# Mutations in a minibinder against a Bifidobacterium transcriptional regulator

The target was a helix-turn-helix transcriptional regulator from Bifidobacterium.

Target sequence: MTQRMEDRLKPEEYIGLAADLESDYLEVKHFLVSARREQGITQNDIASFLGLSDTQVREFEQYDYDPRISELHEYAMAVGVRINPDPKRISESSVSYFTDNKDAAQVEPVEVLENERYTKMVFIENIAA

Starting minibinder sequence: SEEEKKKKVRTLILALKRLIRMGERSGSPSFIEKNIRSALKFLAEQTGVDLEDLEDLVEELREEGFSNEEIADALEEYLQ

The predicted pose of the binder on its target:
């Protein structure tokens, strides 16, 4: 109980967790933007629906934009996407995107009905290409 | 692949910036320093750039008075 909060994780665990969280979020954002494009929905359509400017929608779609949860959910509603988080506690031996041999690219780049975890990671890579 | 390396570098820089901001808000320069050092190791592993070269860059930028966030941006630019 007297452990300092900044020492609860090892340094490599903090950077690894932060990177995994950024990667998880980017996967979701890329899925949302892809859903917009696949449906033929323009950024102006989103802006009109949400009462935003076209500039605000473009900024939301940038990889380094840090949205409020409400902004993320409203965009998701506009493109018809449900976000289903799957939070897990980390462990000392846990596997992360940056510290293990987890091969996100082993799963095909399209949606795979049997393994949504791999589909989400591969989807981010496809969007970035 | 080269594109996969670029994605990992961008993600690591975003992660590092978040940890820097956390340490700045809490007033913990030791938290920032530990995470910068750890991030350099991951960046070196992902890019093949010598860790010592990254460490030298960070030290040089600090001597010139750049902020931690500016240093993170410079690391990304150097590794592109």
């Amino acid at each position: 109980m007297t452990q300092r909060m900044e020492d609860r994780l090892k340094p490599e665990e903090y950077i690894g967790l932060a990177a995994d969280l950024e990667s998880d979020y980017l996967e979701v954002k890329h899925f949302l933007v892809s859903a917009r494009r696949e449906q033929g929905i323009t950024q102006n359509d989103i802006a009109s629906f949400l009462g935003l400017s076209d500039t605000q929608v473009r900024e939301f779609e940038q990889y380094d934009y840090d949205p409020r949860i409400s902004e993320l959910h409203e965009y998701a509603m506009a493109v018809g996407v449900r976000i289903n988080p799957d939070p897990k506690r980390i462990s000392e031996s846990s596997v992360s995107y940056f510290t293990d041999n987890k091969d996100a690219a082993q799963v095909e780049p399209v949606e795979v009905l049997e393994n949504e975890r791999y589909t989400k990671m591969v989807f981010i890579e496809n969007i970035a290409a | 692949s080269e594109e996969e390396k670029k994605k990992k570098v961008r993600t690591l820089i975003l992660a590092l910036k978040r940890l820097i901001r956390m340490g700045e808000r809490s007033g913990s320069p030791s938290f920032i320093e530990k995470n910068i050092r750890s991030a350099l190791k991951f960046l070196a592993e992902q890019t093949g750039v010598d860790l010592e070269d990254l460490e030298d860059l960070v030290e040089e930028l600090r001597e010139e008075g750049f902020s931690n966030e500016e240093i993170a941006d410079a690391l990304e630019e150097y590794l592109q």

All structures and outcomes described here were computed, and none was confirmed by experiment.

## Round 1: K8→M, L14→F, R18→F, L19→A

Four mutations in binder helix 1, K8→M, L14→F, R18→F and L19→A, were predicted to destabilize the starting complex severely. Originally, R18 formed salt bridges with target E22 and D66, L14 lay against target E22, Y63 and D64, and L19 covered target Y14, I15 and A18. K8 had no regular partner. The variant could not be placed reliably, plausibly because it gave up both charge pairing and hydrophobic coverage.

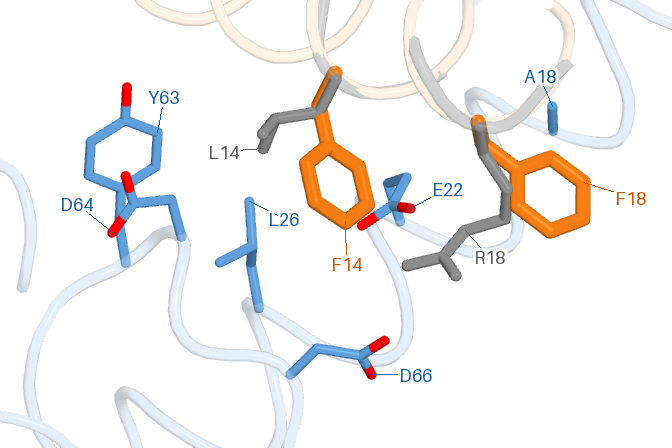
R18→F and L14→F are overlaid on the starting pose near target E22, Y63, D64 and D66, with old side chains gray, new ones orange and target residues blue. Each close-up shows one of several predicted models, with close polar atoms joined by dashes; the text goes by what most predictions agree on, which may be fewer bonds.

## Round 2: E3→Q, T11→I

The helix 1 pair E3→Q and T11→I was predicted to stabilize the complex, and the variant became the current lead. T11 had met only target A19, whereas I11 also reached target S23, Y97 and F98 in a shifted pose. Position 3 made no steady contact in either form. The larger, nonpolar isoleucine offered a plausible explanation, although the mutations were not tested separately.

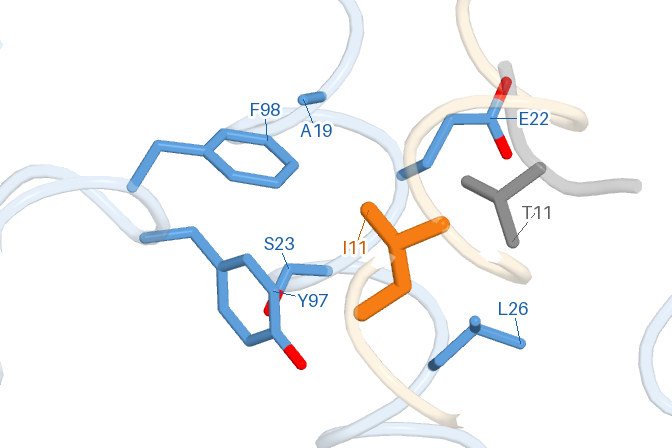
T11→I is shown with target A19, S23, Y97 and F98.

## Round 3: Q3→N, R10→G, L14→M, L19→M

Together, Q3→N, R10→G, L14→M and L19→M were predicted to destabilize the complex greatly relative to the current lead. Glycine removed the contact of R10 with target Y63 and may have loosened helix 1. As the binder moved, M14 kept target Y63 but exchanged E22 and D64 for L26, and M19 lost target I15. Position 3 remained without a partner.

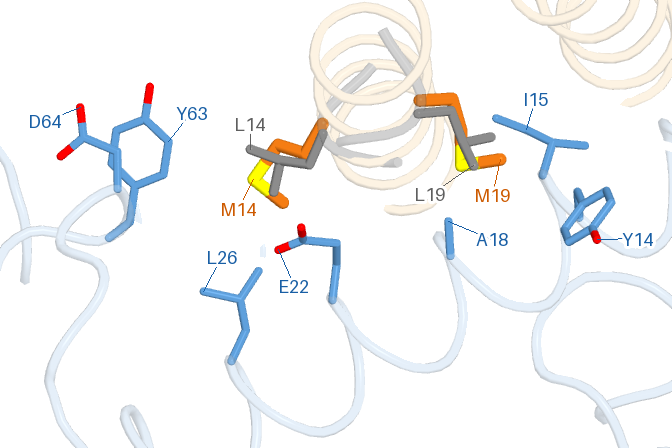
L14→M and L19→M are shown with target Y14, I15, E22, L26 and Y63.

## Round 4: I11→D, L14→I, L19→M, E76→L

A large predicted destabilization followed I11→D, L14→I, L19→M and E76→L, and no dependable pose emerged. Aspartate put a charge where I11 had met target A19, S23 and F98, a largely nonpolar patch unlikely to compensate for burying it. Both leucine replacements reshaped the contact face of helix 1, while E76, in helix 4, had only grazed target Y63.

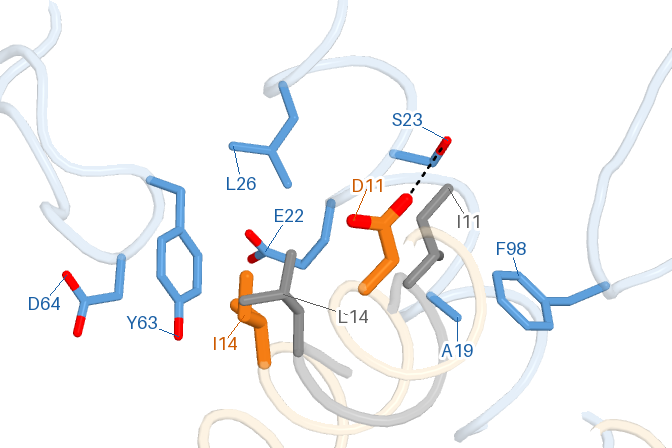
I11→D and L14→I appear beside target A19, E22, S23, Y63 and F98.

## Round 5: Q3→L, R10→E, A15→H, K34→Y

The combination of Q3→L, R10→E, A15→H and K34→Y was predicted to destabilize the complex strongly, leaving the binder's position uncertain. A15 had sat against target A18 and A19, where histidine may not have fitted. R10→E reversed a charge beside target Y63, and K34→Y removed the helix 2 lysine that had paired with target D7. Both charge changes probably suited this acidic surface poorly.

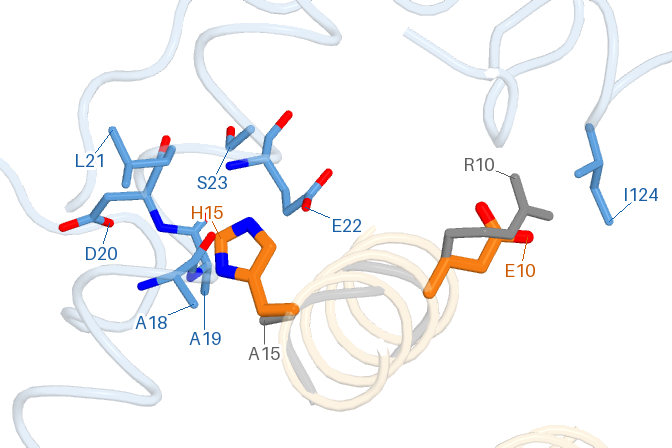
A15→H and R10→E are laid onto the earlier pose, with target A18, A19 and E22 drawn.

## Round 6: K6→D, L14→F

In helix 1, K6→D and L14→F were predicted to destabilize the complex. F14 retained target E22 but lost the contacts leucine had made with target Y63 and D64, suggesting that a flat ring fitted the site less well. Position 6 had no steady contact before or after, although an effect of its charge reversal could not be excluded.

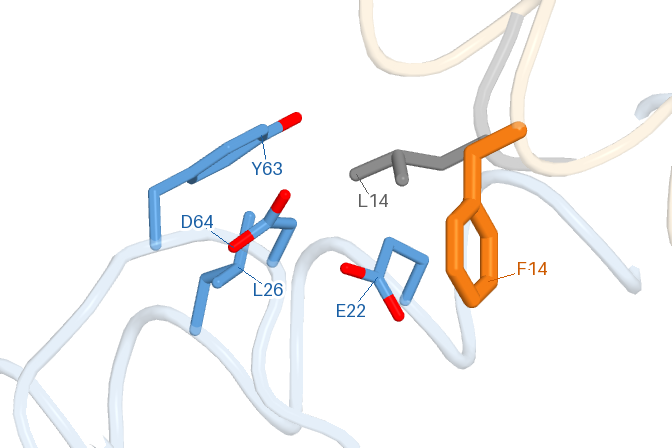
L14→F is shown among target E22, L26, Y63 and D64.

## Round 7: K7→R, F31→W, N35→M, A44→S

The set K7→R, F31→W, N35→M and A44→S was predicted to stabilize the complex, and all four mutations entered the current lead. K7 had only brushed target Y97, whereas R7 hydrogen-bonded to target S23. In helix 2, W31 preserved the contacts with target E6 and Y14 and added a hydrogen bond to the E6 backbone, which a phenylalanine side chain cannot donate. M35 settled against target P11 and Y14, which asparagine had scarcely reached. Position 44 remained without a partner.

In the adjusted pose, binder E76 gained a hydrogen bond to target Y63, while binder K8, S28 and K34 lost their respective interactions with target F98, E6 and D7. The gains apparently outweighed these losses, but no single mutation could be credited.

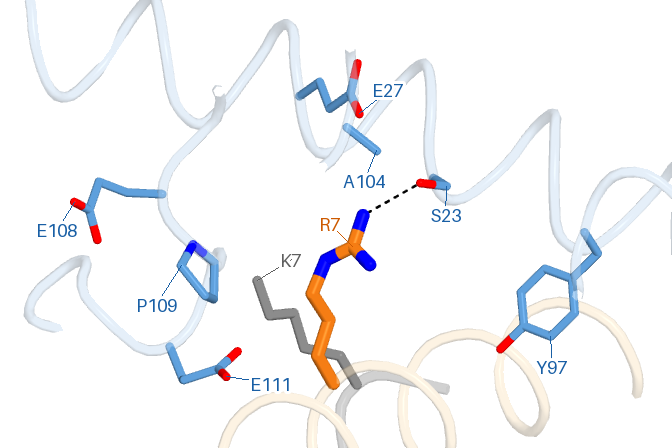
K7→R is shown with target S23, E27 and Y97.

## Round 8: M35→L, Q80→F

With M35→L and Q80→F, the complex was predicted to be far less stable than with the current lead. L35 kept target P11 and Y14 and added I15, binder K8 regained target F98, and the C-terminal position 80 stayed out of contact. The pose shifted, but the contacts did not explain the result.

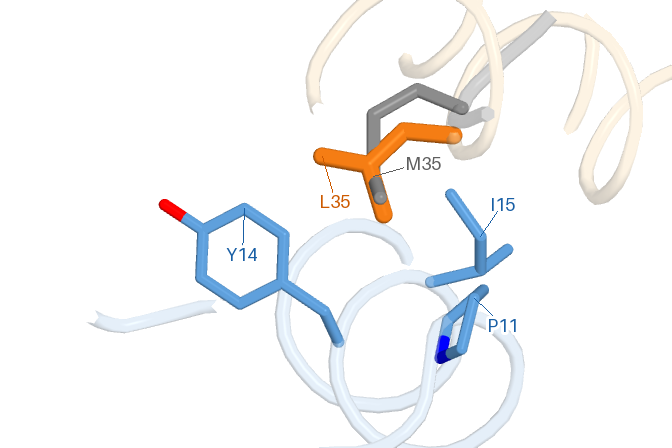
M35→L appears with target P11, Y14 and I15.

## Round 9: Q3→R, F42→I

Introducing Q3→R and F42→I was predicted to destabilize the complex. R3 turned a glancing contact with target E111 into a salt bridge. In helix 2, I42 kept target I15 and F98 but lost E12. The binder also moved, separating I11 from target S23 and breaking the hydrogen bonds made by W31 and E76. The new salt bridge seemed insufficient to offset these losses.

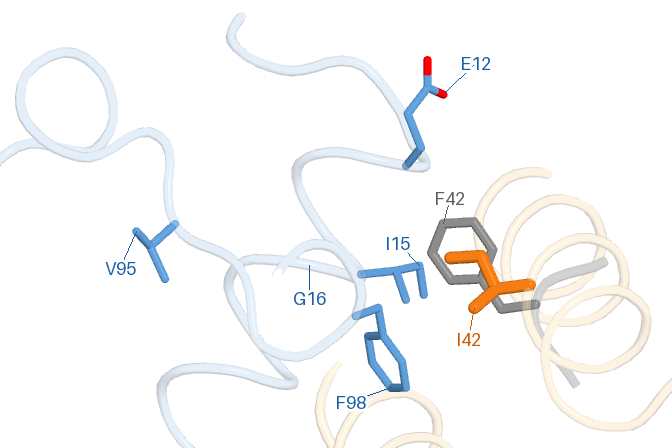
F42→I is shown with target E12, I15 and F98.

## Round 10: K34→A, M35→L, A39→Q, F42→L

The helix 2 mutations K34→A, M35→L, A39→Q and F42→L were predicted to destabilize the complex markedly. Positions 34 and 35 both lost target P11, L42 retained only target I15, and Q39 merely skimmed target A18 and A19. Helix 1 gained contacts with target Y97 and F98, but L19 left target Y14 and I15, and W31 lost its hydrogen bond. Poorer coverage of the target from P11 to I15 was a likely cause.

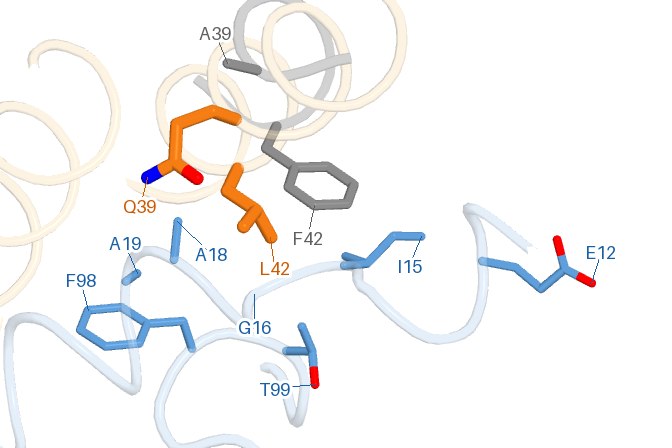
F42→L and A39→Q are shown with target E12, I15, A18, A19 and F98.

## Round 11: L12→Y, L14→P, R18→K, E76→R

Severe destabilization was predicted for L12→Y, L14→P, R18→K and E76→R, and no trustworthy pose was obtained. Proline probably distorted helix 1 where L14 had met target E22, Y63 and D64. The other mutations enlarged the residue facing target F98, shortened the partner of target E22 and D66, and reversed the charge at the hydrogen bond to target Y63.

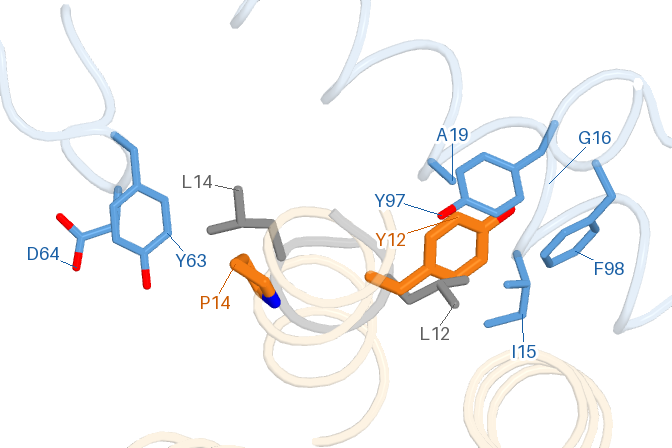
L14→P and L12→Y are superimposed on the earlier pose near target Y63, D64 and F98.

## Round 12: L14→N, R18→E

L14→N and R18→E were predicted to destabilize the complex greatly, and the binding geometry was unresolved. Glutamate would be expected to repel target E22 and D66, which had formed salt bridges with R18. One helical turn away, asparagine offered less nonpolar surface than leucine for meeting target Y63.

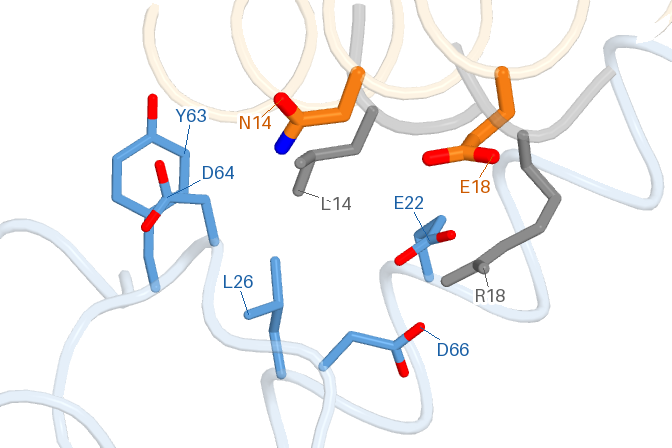
L14→N and R18→E are laid onto the earlier pose beside target E22, Y63, D64 and D66.

## Round 13: K6→R, L16→F, K34→G, Q46→E

The variant carrying K6→R, L16→F, K34→G and Q46→E was predicted to form a much less stable complex. E46 lost the contact glutamine had made with target F98, G34 hardly reached target P11, and W31 lost its hydrogen bond as the pose changed. L16 had grazed target I15, but neither F16 nor R6 found a steady partner. Glycine may also have weakened helix 2.

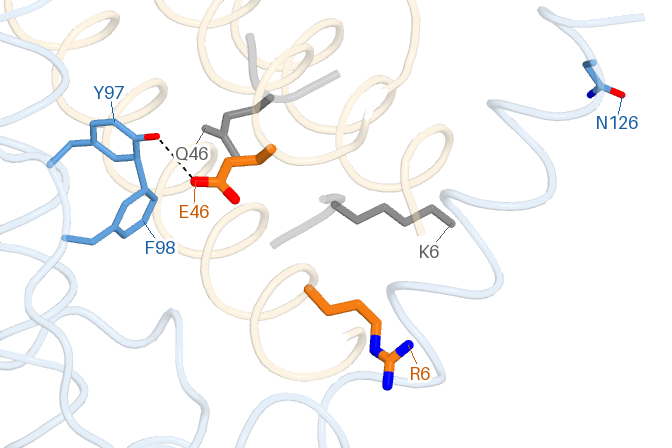
Q46→E and K6→R appear with target Y97, F98 and N126.

## Round 14: W31→L, E76→W

Pairing W31→L with E76→W was predicted to destabilize the complex strongly. L31 lost target Y14 and the hydrogen bond to the target E6 backbone, keeping only a faint contact with E6. W76 no longer engaged target Y63. The simultaneous loss of two hydrogen bonds and an aromatic contact could account for the result.

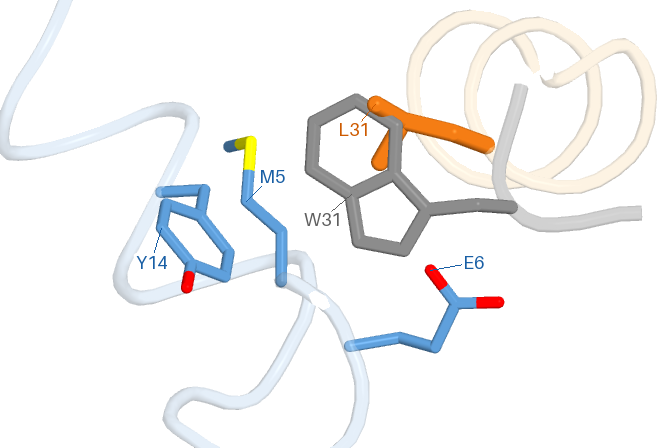
W31→L is shown with target M5, E6 and Y14.

## Round 15: A15→V, E76→V

A steep drop in predicted stability accompanied A15→V and E76→V. V15 still met target A18 and A19, but binder L19 lost target Y14, I15 and A18, as though the branched valine had wedged the helices apart. The hydrogen bond from position 76 to target Y63 disappeared, and binder D73 approached the like-charged target D64. Added contacts of binder R18 and A39 with target E22 and I15, respectively, did not appear to compensate.

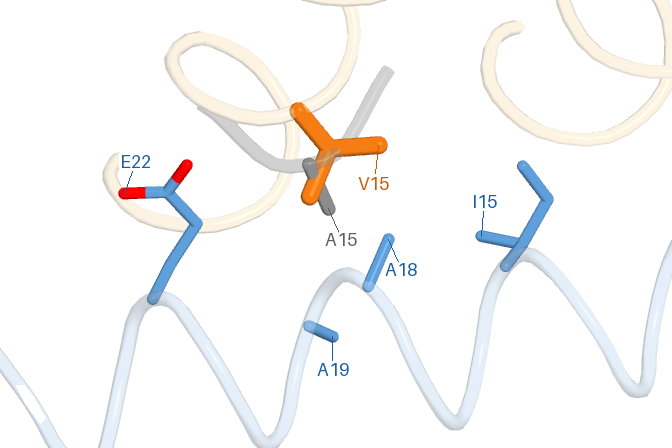
A15→V is shown with target I15, A18, A19 and E22.

## Round 16: A15→N, F42→Y

A15→N with F42→Y was predicted to destabilize the complex severely, and the binder could not be positioned with confidence. Both mutations added bulk and polarity at mostly nonpolar sites, with position 15 facing target A18 and A19 and position 42 facing target E12, I15 and F98. Either could have been responsible.

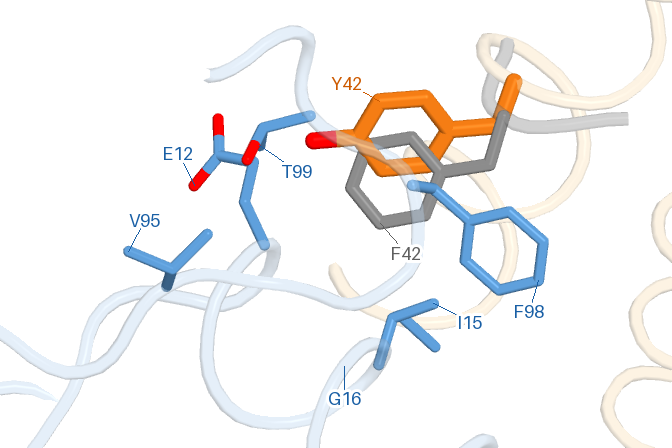
F42→Y appears with target E12, I15 and F98.

## Round 17: K8→Y, F42→Y

Combining K8→Y with F42→Y was predicted to destabilize the complex greatly. Y8 reached target F98, which K8 had not held, but Y42 lost target E12 and F98 and kept only I15. In the displaced pose, binder L14 gained target L26 and binder W31 gained target M5. However, binder A15 lost target A19, binder L19 lost target Y14 and A18, and binder D73 neared target D64. Both Y42 variants were consistent with a poorly accommodated hydroxyl group, although neither isolated it.

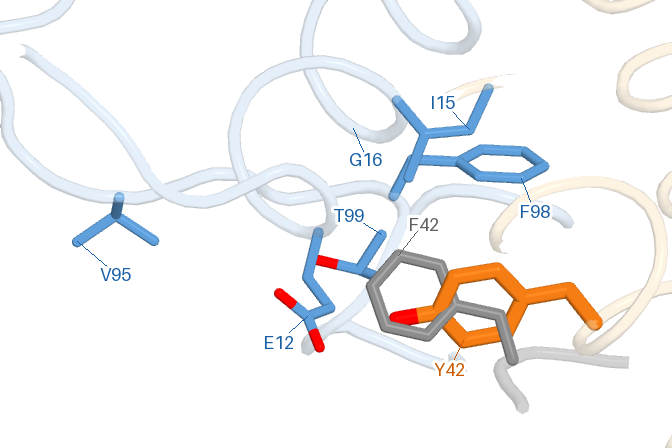
F42→Y is shown among target E12, I15, G16, V95 and F98.

## Final design: E3→Q, K7→R, T11→I, F31→W, N35→M, A44→S

The best design was the round 7 variant, which also carried the round 2 mutations. Its complex was predicted to be far more stable than that of the starting design, and its interface was modelled with confidence.

Final sequence: SEQEKKRKVRILILALKRLIRMGERSGSPSWIEKMIRSALKFLSEQTGVDLEDLEDLVEELREEGFSNEEIADALEEYLQ

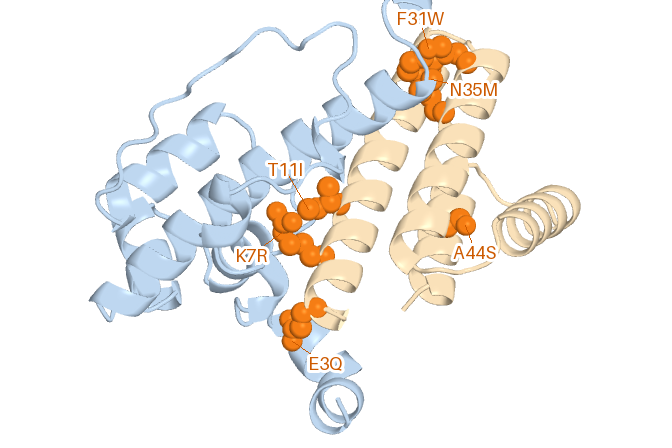
The final complex is shown with the target pale blue, the binder pale orange and the side chains that differ from the start as orange spheres.

## What the predictions favored

Because mutations were always combined, preferences at single positions remained inferences. On binder helix 1, the predictions favored a nonpolar face along the target helix spanning Y14 to S23: isoleucine at 11, leucine at 14 and 19, and a small alanine at 15 opposite target A18 and A19. Arginines bordered this face, with R18 pairing with target E22 and D66, R10 resting on target Y63 and R7 hydrogen-bonding to target S23.

On helix 2, they favored tryptophan at 31 for both aromatic contact and hydrogen bonding, methionine at 35 against target P11 and Y14, and phenylalanine at 42 against target E12, I15 and F98. Binder K34 and S38 covered target P11, with S38 also bonding to the target E12 backbone. Binder L12 and Q46 met target F98, and glutamate at 76 in helix 4 supplied a hydrogen bond to target Y63.

The predictions disfavored variants with larger residues at binder position 15, acidic residues at 10, 11, 18 or 46, glycine or proline within the contacting helices, or replacements of L14, R18, L19, W31, M35, F42 or E76. New peripheral contacts did not rescue variants that gave up these central interactions.